# Interface mutations in a nanobody against a Rhodobacterales cold-shock protein

A lone tryptophan, set on a β-strand, is the most distinctive residue of the site examined on this cold-shock protein from Rhodobacterales. The site also includes strand phenylalanines, a short helix and loops rich in lysine and arginine. The binder was a nanobody (VHH) of 123 residues.

Target sequence: MANGTVKWFNPGKGFGFIQPENGRKDVFLHISALERAGLSQIDDGQKVTFEIETGRDGRESAKDLELA

Starting binder sequence: EVQLVESGGGVVQPGGSLRLSCAASGFTFSTAFLYWYRQAAGIERELIASISIDGYTLYVDSVKGRFTISRDNSENTMYLQMNSLRAEDTGLYYCTAIRLIYKGNSWEVKEYWGQGTLVTVSS

Structure prediction before any mutation:
Amino acid sequence: MANGTVKWFNPGKGFGFIQPENGRKDVFLHISALERAGLSQIDDGQKVTFEIETGRDGRESAKDLELA
Amino acid sequence: EVQLVESGGGVVQPGGSLRLSCAASGFTFSTAFLYWYRQAAGIERELIASISIDGYTLYVDSVKGRFTISRDNSENTMYLQMNSLRAEDTGLYYCTAIRLIYKGNSWEVKEYWGQGTLVTVSS
Repeated sequence: MANGTVKWFNPGKGFGFIQPENGRKDVFLHISALERAGLSQIDDGQKVTFEIETGRDGRESAKDLELA
Repeated sequence: EVQLVESGGGVVQPGGSLRLSCAASGFTFSTAFLYWYRQAAGIERELIASISIDGYTLYVDSVKGRFTISRDNSENTMYLQMNSLRAEDTGLYYCTAIRLIYKGNSWEVKEYWGQGTLVTVSS
């Protein structure tokens, strides 16, 4: 489980980024992660908890998103 | 060179079905988030369906239950199966792919768009 703050999310493009609290690089936030959490949008600056999912090419994205 | 090419659009009667395809070259779909958008005349382009790298799908309410997005990574192709078509589904349908590229301390988002394929639903 990781903690972070939504840096930005563009619902028209279906993606955004989370800034982790520990100063690590930003984590990709796909609109599918919001839907799985029961959300259709999320505001810049929203505190969240999440797990990091690593794709087949090593890219990191958020899953199991929850508002904090 | 990355290219996305949509196909499968056409004229169909209300209640009919169409299957759109989006074929990619120059990169592998298996590492991309994929989207379908549509644009009716005089209206802003809207996201209607998406499919994540791990296969999770999302649909807007107006198409839920009628449209199915899928991907075939071995064919490097994405599909949109459109059933029970209505006049309001008329529009230009675009596929989009999002790739993430790590650049030092930040992510670069590469967004690719097709030219669109026209779907017309009319009697």

All structures and outcomes were computed, and none was confirmed by experiment. Residues are numbered sequentially along each chain, without an antibody numbering scheme. Each step compared a mutation with the baseline, the best design up to that point.

## Step 1: p.Leu100Asp

The sequence containing p.Leu100Asp, in the binder's CDR3 loop, was predicted to bind more loosely than the starting design. Neither could be placed reliably on the target, so contacts could not explain the difference. The start remained the baseline.

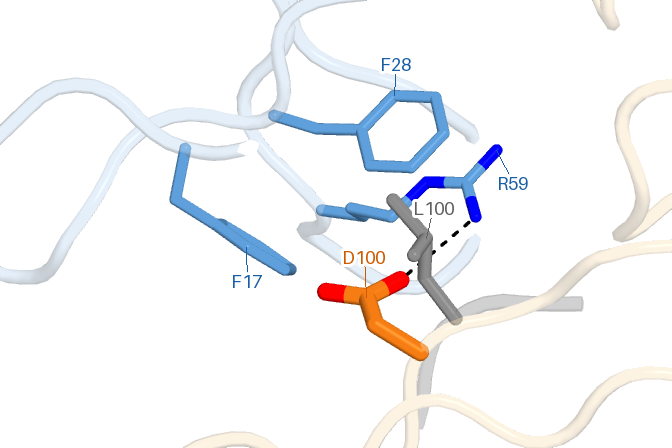
Mutation p.Leu100Asp is shown with the old side chain in gray, the new one in orange, and target Phe17, Phe28 and Arg59 in blue. In every panel, a dashed line is a polar contact in that particular model; the discussion ignores those that don't recur across predictions.

## Step 2: p.Ile98Asp

Under p.Ile98Asp, also in CDR3, the predicted interface became far stronger. The binder, previously without a well-defined position, adopted one in which Asp98 formed a salt bridge with target Lys13. Pairing a carboxylate with this loop lysine probably helped to anchor CDR3. The variant became the baseline.

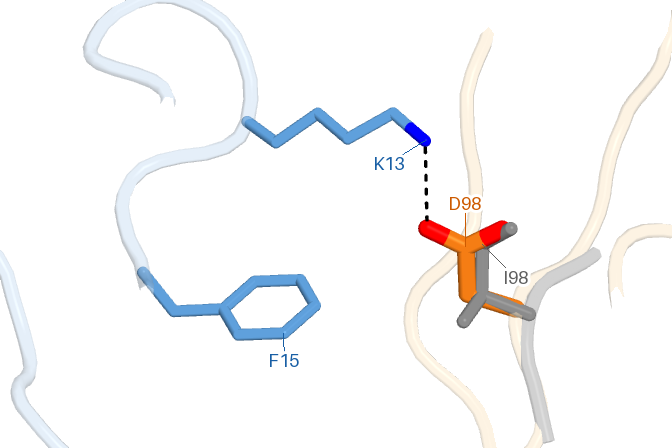
Mutation p.Ile98Asp is shown with target Lys13 and Phe15, the old binder laid onto the new pose.

## Step 3: p.Asn105Leu

The CDR3 mutation p.Asn105Leu was predicted to be roughly affinity-neutral. Leucine kept the contact with target Lys25 and the backbone-to-backbone hydrogen bond with target Asp26. The hydrogen bond to the backbone of target Gly23 disappeared, as did a salt bridge from binder Glu111 to target Lys13, apparently at little net cost. Asn105 was retained.

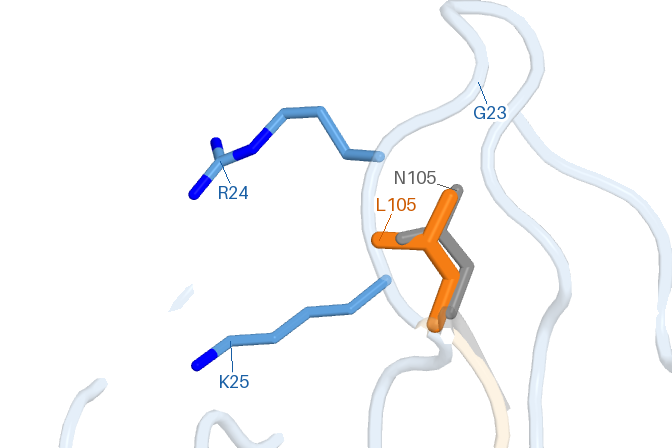
Mutation p.Asn105Leu is shown with target Gly23, Arg24 and Lys25.

## Step 4: p.Tyr102Glu

When p.Tyr102Glu was modeled in CDR3, the complex was stabilized. Tyrosine had rested against target Lys25, and glutamate preserved that contact while adding a salt bridge. Binder Asn105 also gained contact with target Arg24. Glutamate probably suited the lysine because it could both lie along the aliphatic stem and pair with the charged tip. The mutation joined Asp98 in the baseline.

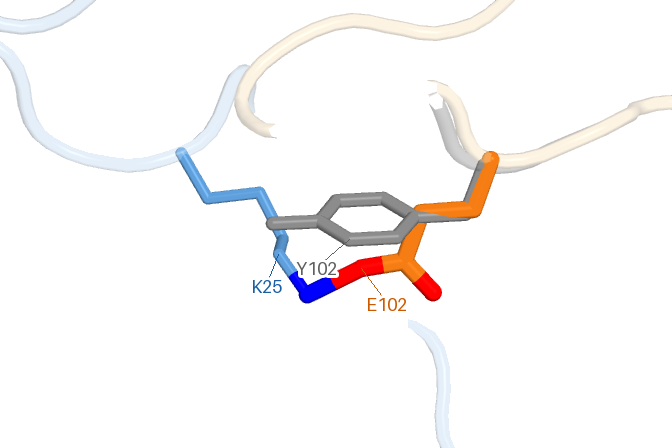
Mutation p.Tyr102Glu is shown with target Lys25.

## Step 5: p.Asn105Lys

The sequence containing p.Asn105Lys was predicted to bind about as tightly as the baseline. Lysine maintained the interactions with target Gly23, Lys25 and Asp26 but lost contact with Arg24. Asparagine, leucine and lysine all supported the main-chain hydrogen bond to Asp26, suggesting that this position worked largely through its backbone. The baseline was unchanged.

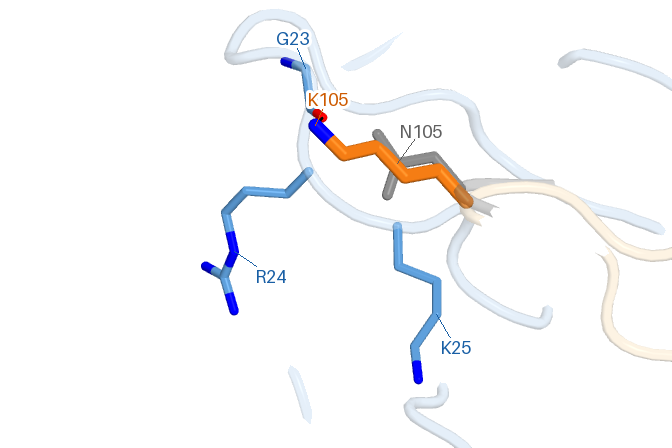
Mutation p.Asn105Lys is shown with target Gly23, Arg24 and Lys25.

## Step 6: p.Leu100Asp

Under p.Leu100Asp, now tested alongside binder Asp98 and Glu102, the predicted interface became weaker. Leucine had covered target Phe15, Phe17, Phe28 and Arg59. Aspartate kept only the arginine, forming a salt bridge with it, while binder Ile53 and Asp54 reached target Asp57 and Arg56, respectively. These gains apparently did not repay the loss of nonpolar contact with the aromatic patch, and Leu100 stayed.

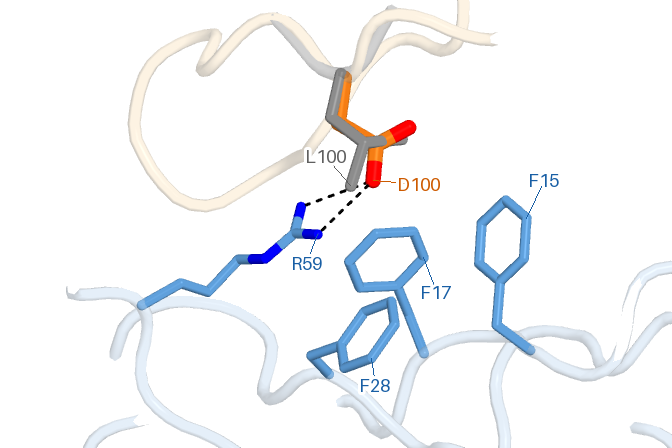
Mutation p.Leu100Asp is shown with target Phe15, Phe17, Phe28 and Arg59.

## Step 7: p.Leu58Val

The CDR2 mutation p.Leu58Val reduced the predicted affinity. Leucine had sat against Ile31 in the target helix, whereas valine only grazed that residue and target Pro11 and Gly12. Valine is also nonpolar but is shorter, so the likely cause was insufficient reach. The mutation was dropped.

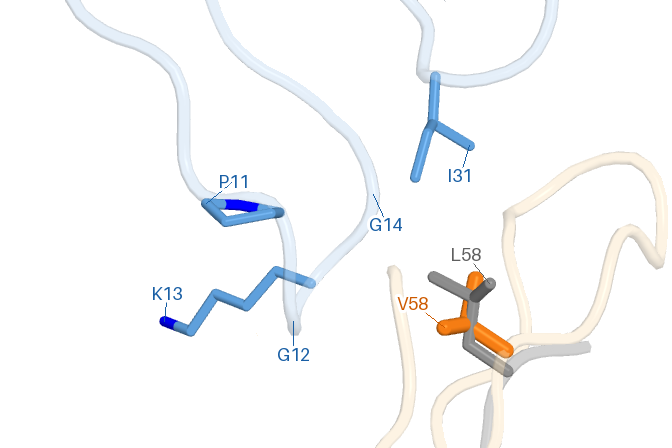
Mutation p.Leu58Val is shown with target Pro11, Gly12, Lys13, Gly14 and Ile31.

## Step 8: p.Phe33Arg

When p.Phe33Arg was modeled in CDR1, the complex was destabilized. The binder's phenylalanine had contacted target Phe15 and Phe28. Arginine kept Phe15 and hydrogen-bonded to the backbone of target Lys13, but lost Phe28. A flexible, charged side chain was probably a poorer match for these rings than another ring. Phe33 was retained.

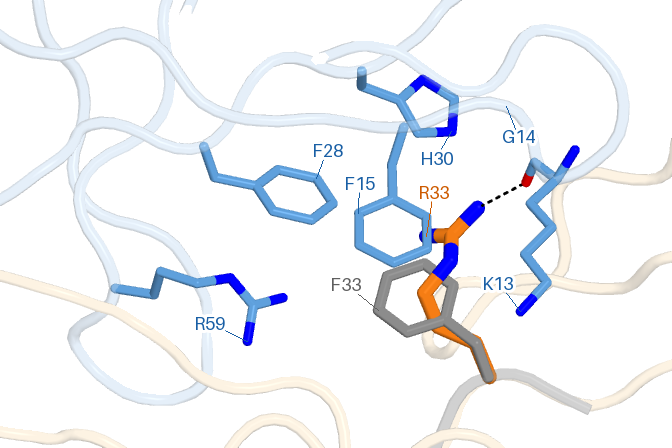
Mutation p.Phe33Arg is shown with target Lys13, Gly14, Phe15, Phe28, His30 and Arg59.

## Step 9: p.Tyr35Trp

The sequence containing p.Tyr35Trp, in CDR1, was predicted to bind far more loosely. Tryptophan lay against target Lys13, as tyrosine had, and also reached target Phe15. However, binder Ser50 lost its hydrogen bond to the backbone of target Gly12. The larger ring may have disturbed the close fit of this target loop, and it was not carried forward.

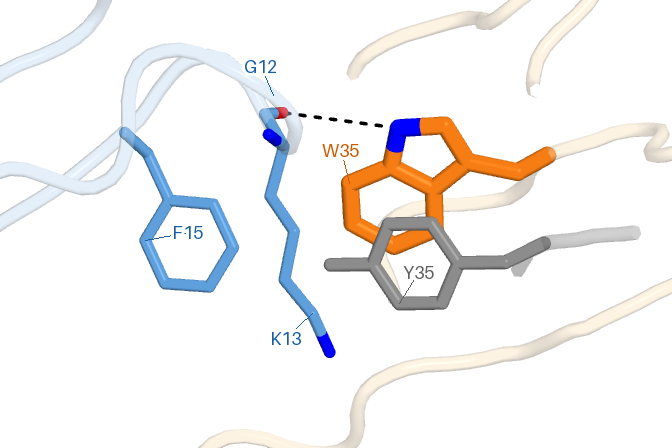
Mutation p.Tyr35Trp is shown with target Gly12, Lys13 and Phe15.

## Step 10: p.Leu100Val

Under p.Leu100Val, the predicted interface became neither clearly stronger nor weaker. Valine retained target Phe15 and Phe28 but lost Phe17 and Arg59, while binder Trp107 gained a hydrogen bond to the backbone of target Asp26. Taken with the aspartate results, this suggested that nonpolar contact with Phe15 and Phe28 was the main role of position 100. The baseline kept leucine.

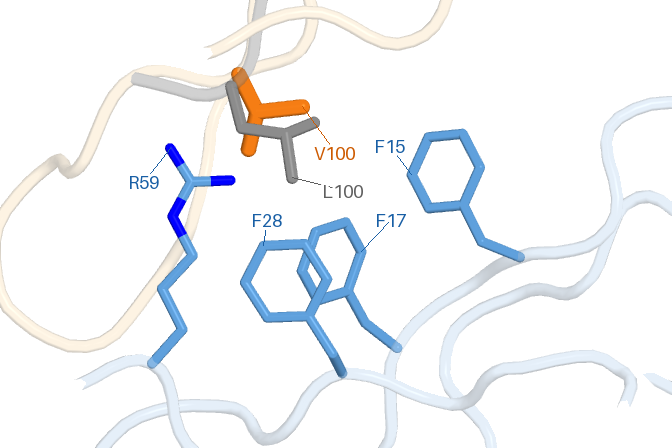
Mutation p.Leu100Val is shown with target Phe15, Phe17, Phe28 and Arg59.

## Step 11: p.Ser50Gln

The CDR2 mutation p.Ser50Gln was computed to be affinity-reducing. Serine's hydrogen bond to the target backbone at Gly12 gave way to one from glutamine at Lys13. Binder Tyr35 also bonded to that lysine's backbone, and binder Ser52 met target His30. Meanwhile, binder Leu47 left target Gly12, and binder Tyr56 exchanged target Ile31 for Ser32. The longer side chain appeared to shift the interface into a poorer arrangement, and Ser50 stayed.

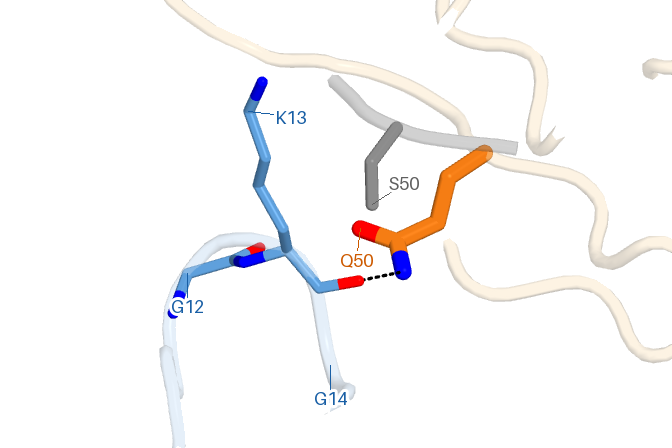
Mutation p.Ser50Gln is shown with target Gly12, Lys13 and Gly14.

## Step 12: p.Asp98Arg

When p.Asp98Arg was modeled, the complex was destabilized. Arginine touched target Lys13, but neighboring positive charges replaced the salt bridge. Binder Ser50 lost its bond to target Gly12, and binder Asn105 lost target Gly23 and Arg24. New contacts from binder Tyr35 and Tyr56, to the target's Lys13 backbone and Ser32 respectively, did not compensate. The result was consistent with a preference for negative charge here, and Asp98 was kept.

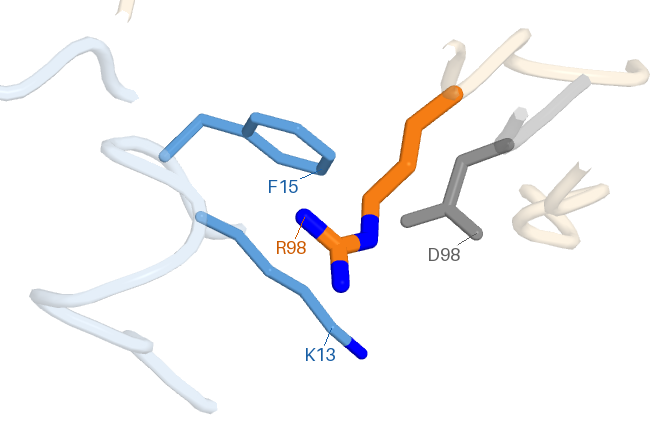
Mutation p.Asp98Arg is shown with target Lys13 and Phe15.

## Step 13: p.Ser52Glu

The sequence containing p.Ser52Glu, in CDR2, was predicted to bind more loosely. Serine had only brushed target His30, whereas glutamate lay against it and formed a hydrogen bond. Binder Ser106 also bonded to target Lys7, but the bond from binder Ser50 to target Gly12 was lost. Accommodating the larger, charged side chain may have cost more than the new contacts returned. The baseline was unchanged.

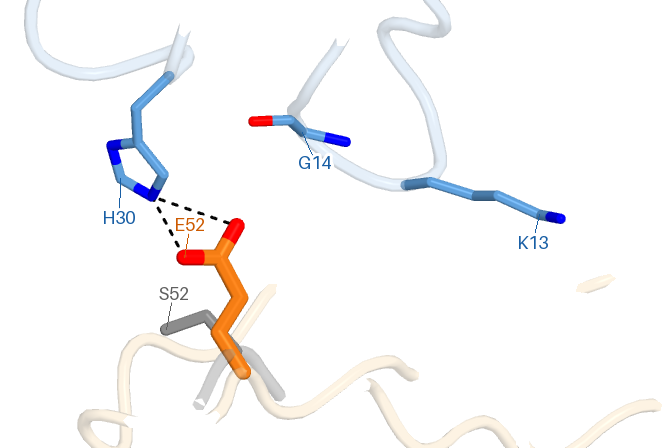
Mutation p.Ser52Glu is shown with target Lys13, Gly14 and His30.

## Step 14: p.Ser50Tyr

Under p.Ser50Tyr, the predicted interface became far weaker. Tyrosine hydrogen-bonded to target His30 instead of the Gly12 backbone. As with glutamine, binder Tyr35, Ser52 and Tyr56 gained contacts with target Lys13, His30 and Ser32, respectively. Both replacements gave up the Gly12 bond and the bulkier one fared worse, suggesting little room beside this loop. Serine was again retained.

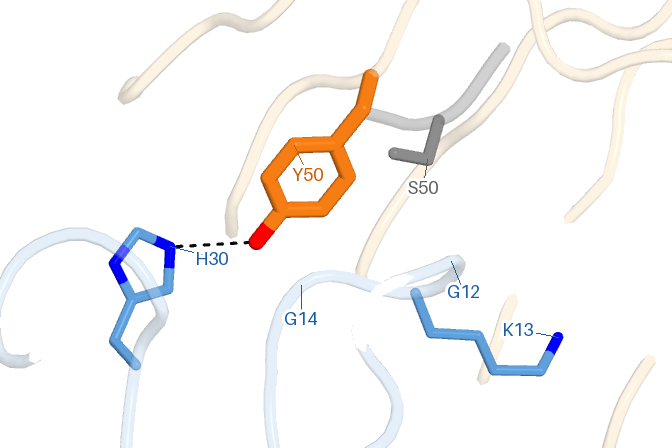
Mutation p.Ser50Tyr is shown with target Gly12, Lys13, Gly14 and His30.

## Step 15: p.Trp107Asp

The CDR3 mutation p.Trp107Asp lowered the predicted affinity. Tryptophan had rested on target Phe17 and Arg59. Aspartate still touched Phe17 and formed a salt bridge with Arg59, but the broad indole probably complemented the ring and the arginine better than a small carboxylate could. As at binder position 100, a charge pair with Arg59 seemed a poor exchange for packing. Trp107 stayed.

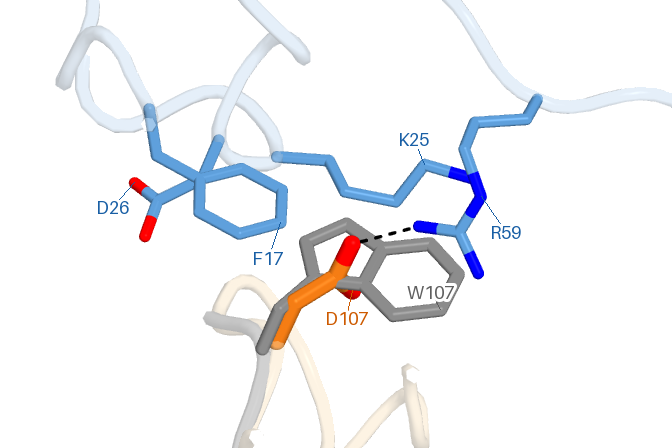
Mutation p.Trp107Asp is shown with target Phe17, Lys25, Asp26 and Arg59.

## Step 16: p.Leu58Ser

When p.Leu58Ser was modeled, the complex was strongly destabilized. Serine gave up target Ile31 and found no consistent partner. Binder Ser50 lost its bond to target Gly12, while binder Tyr35, Ser52 and Tyr56 gained the same contacts as in step 14. The decline from leucine through valine to serine suggested that this position needed both length and nonpolar character. The baseline kept Leu58.

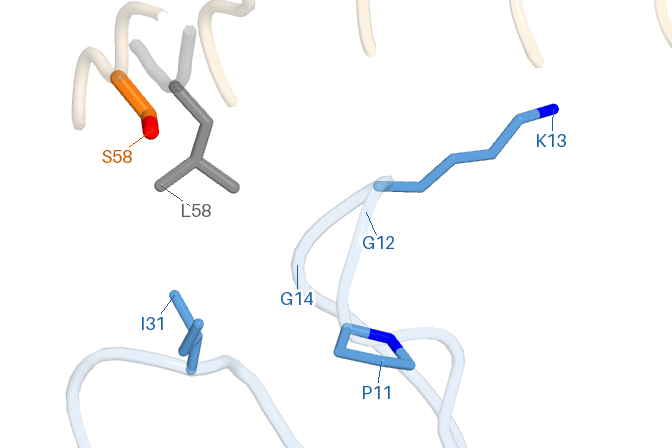
Mutation p.Leu58Ser is shown with target Pro11, Gly12, Lys13, Gly14 and Ile31.

## Step 17: p.Ile53Thr

The sequence containing p.Ile53Thr, in CDR2, was predicted to bind more tightly. Isoleucine had made only marginal contact with target Asp57 and Arg59, and threonine had no persistent partner, so the contacts did not explain the gain. A smaller, polar residue may simply have been better tolerated near this charged edge. The mutation was carried forward.

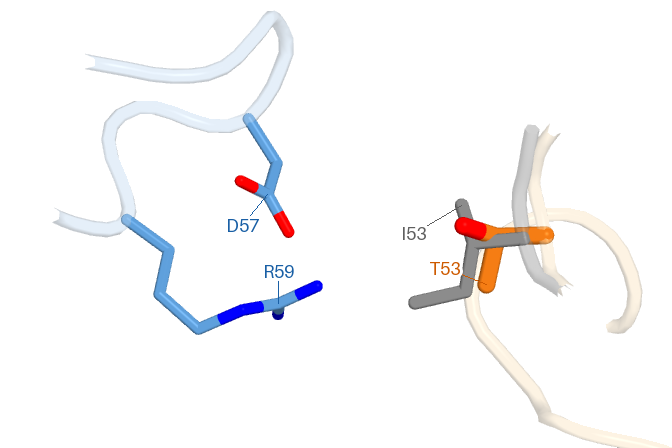
Mutation p.Ile53Thr is shown with target Asp57 and Arg59.

## The combination of p.Ile53Thr, p.Ile98Asp and p.Tyr102Glu

The best design in the series carried these three mutations and ranked far above the start in predicted binding. Confidence in its modeled interface was moderate.

Final binder sequence: EVQLVESGGGVVQPGGSLRLSCAASGFTFSTAFLYWYRQAAGIERELIASISTDGYTLYVDSVKGRFTISRDNSENTMYLQMNSLRAEDTGLYYCTADRLIEKGNSWEVKEYWGQGTLVTVSS

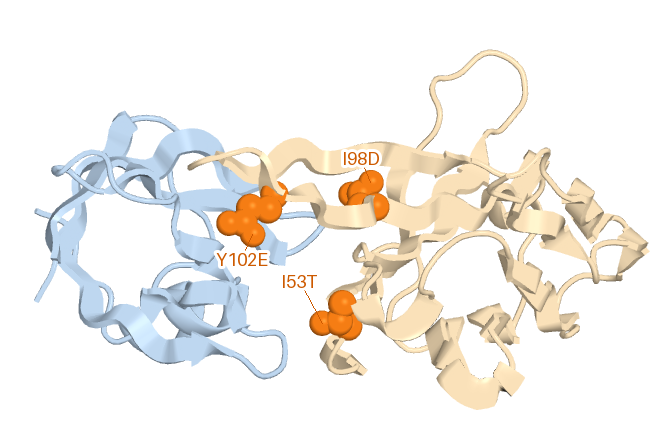
The whole final complex is shown with the target in pale blue, the binder in pale orange, and side chains that differ from the start as orange spheres.

## What the predictions favored against this target

The predictions favored acidic side chains facing the target's loop lysines, with binder Asp98 at Lys13 and binder Glu102 at Lys25. Over the target's phenylalanines they favored nonpolar surface: an aromatic ring at binder position 33, leucine or valine at 100, and tryptophan at 107. Target Ile31 was best met by a full-length leucine at binder position 58. Beside the target's Gly12–Lys13 loop, the preferred binder residues were Tyr35, a small Ser50 bonded to the backbone, and an equally small Ser52.

Binder position 105 tolerated varied side chains while keeping its backbone bond, and peripheral position 53 did better with threonine than isoleucine. Binder Leu47, Tyr56 and Val109 completed the interface at the target's Gly12–Lys13 loop, helix region and Trp8, respectively, but were not varied.

The predictions disfavored added bulk at binder positions 35, 50 and 52, shorter residues at 58, positive charge at 98, and charged replacements over the aromatic patch. A new salt bridge or hydrogen bond was not enough on its own, and several variants gained one yet ranked lower when they also gave up nonpolar packing or the bond to target Gly12.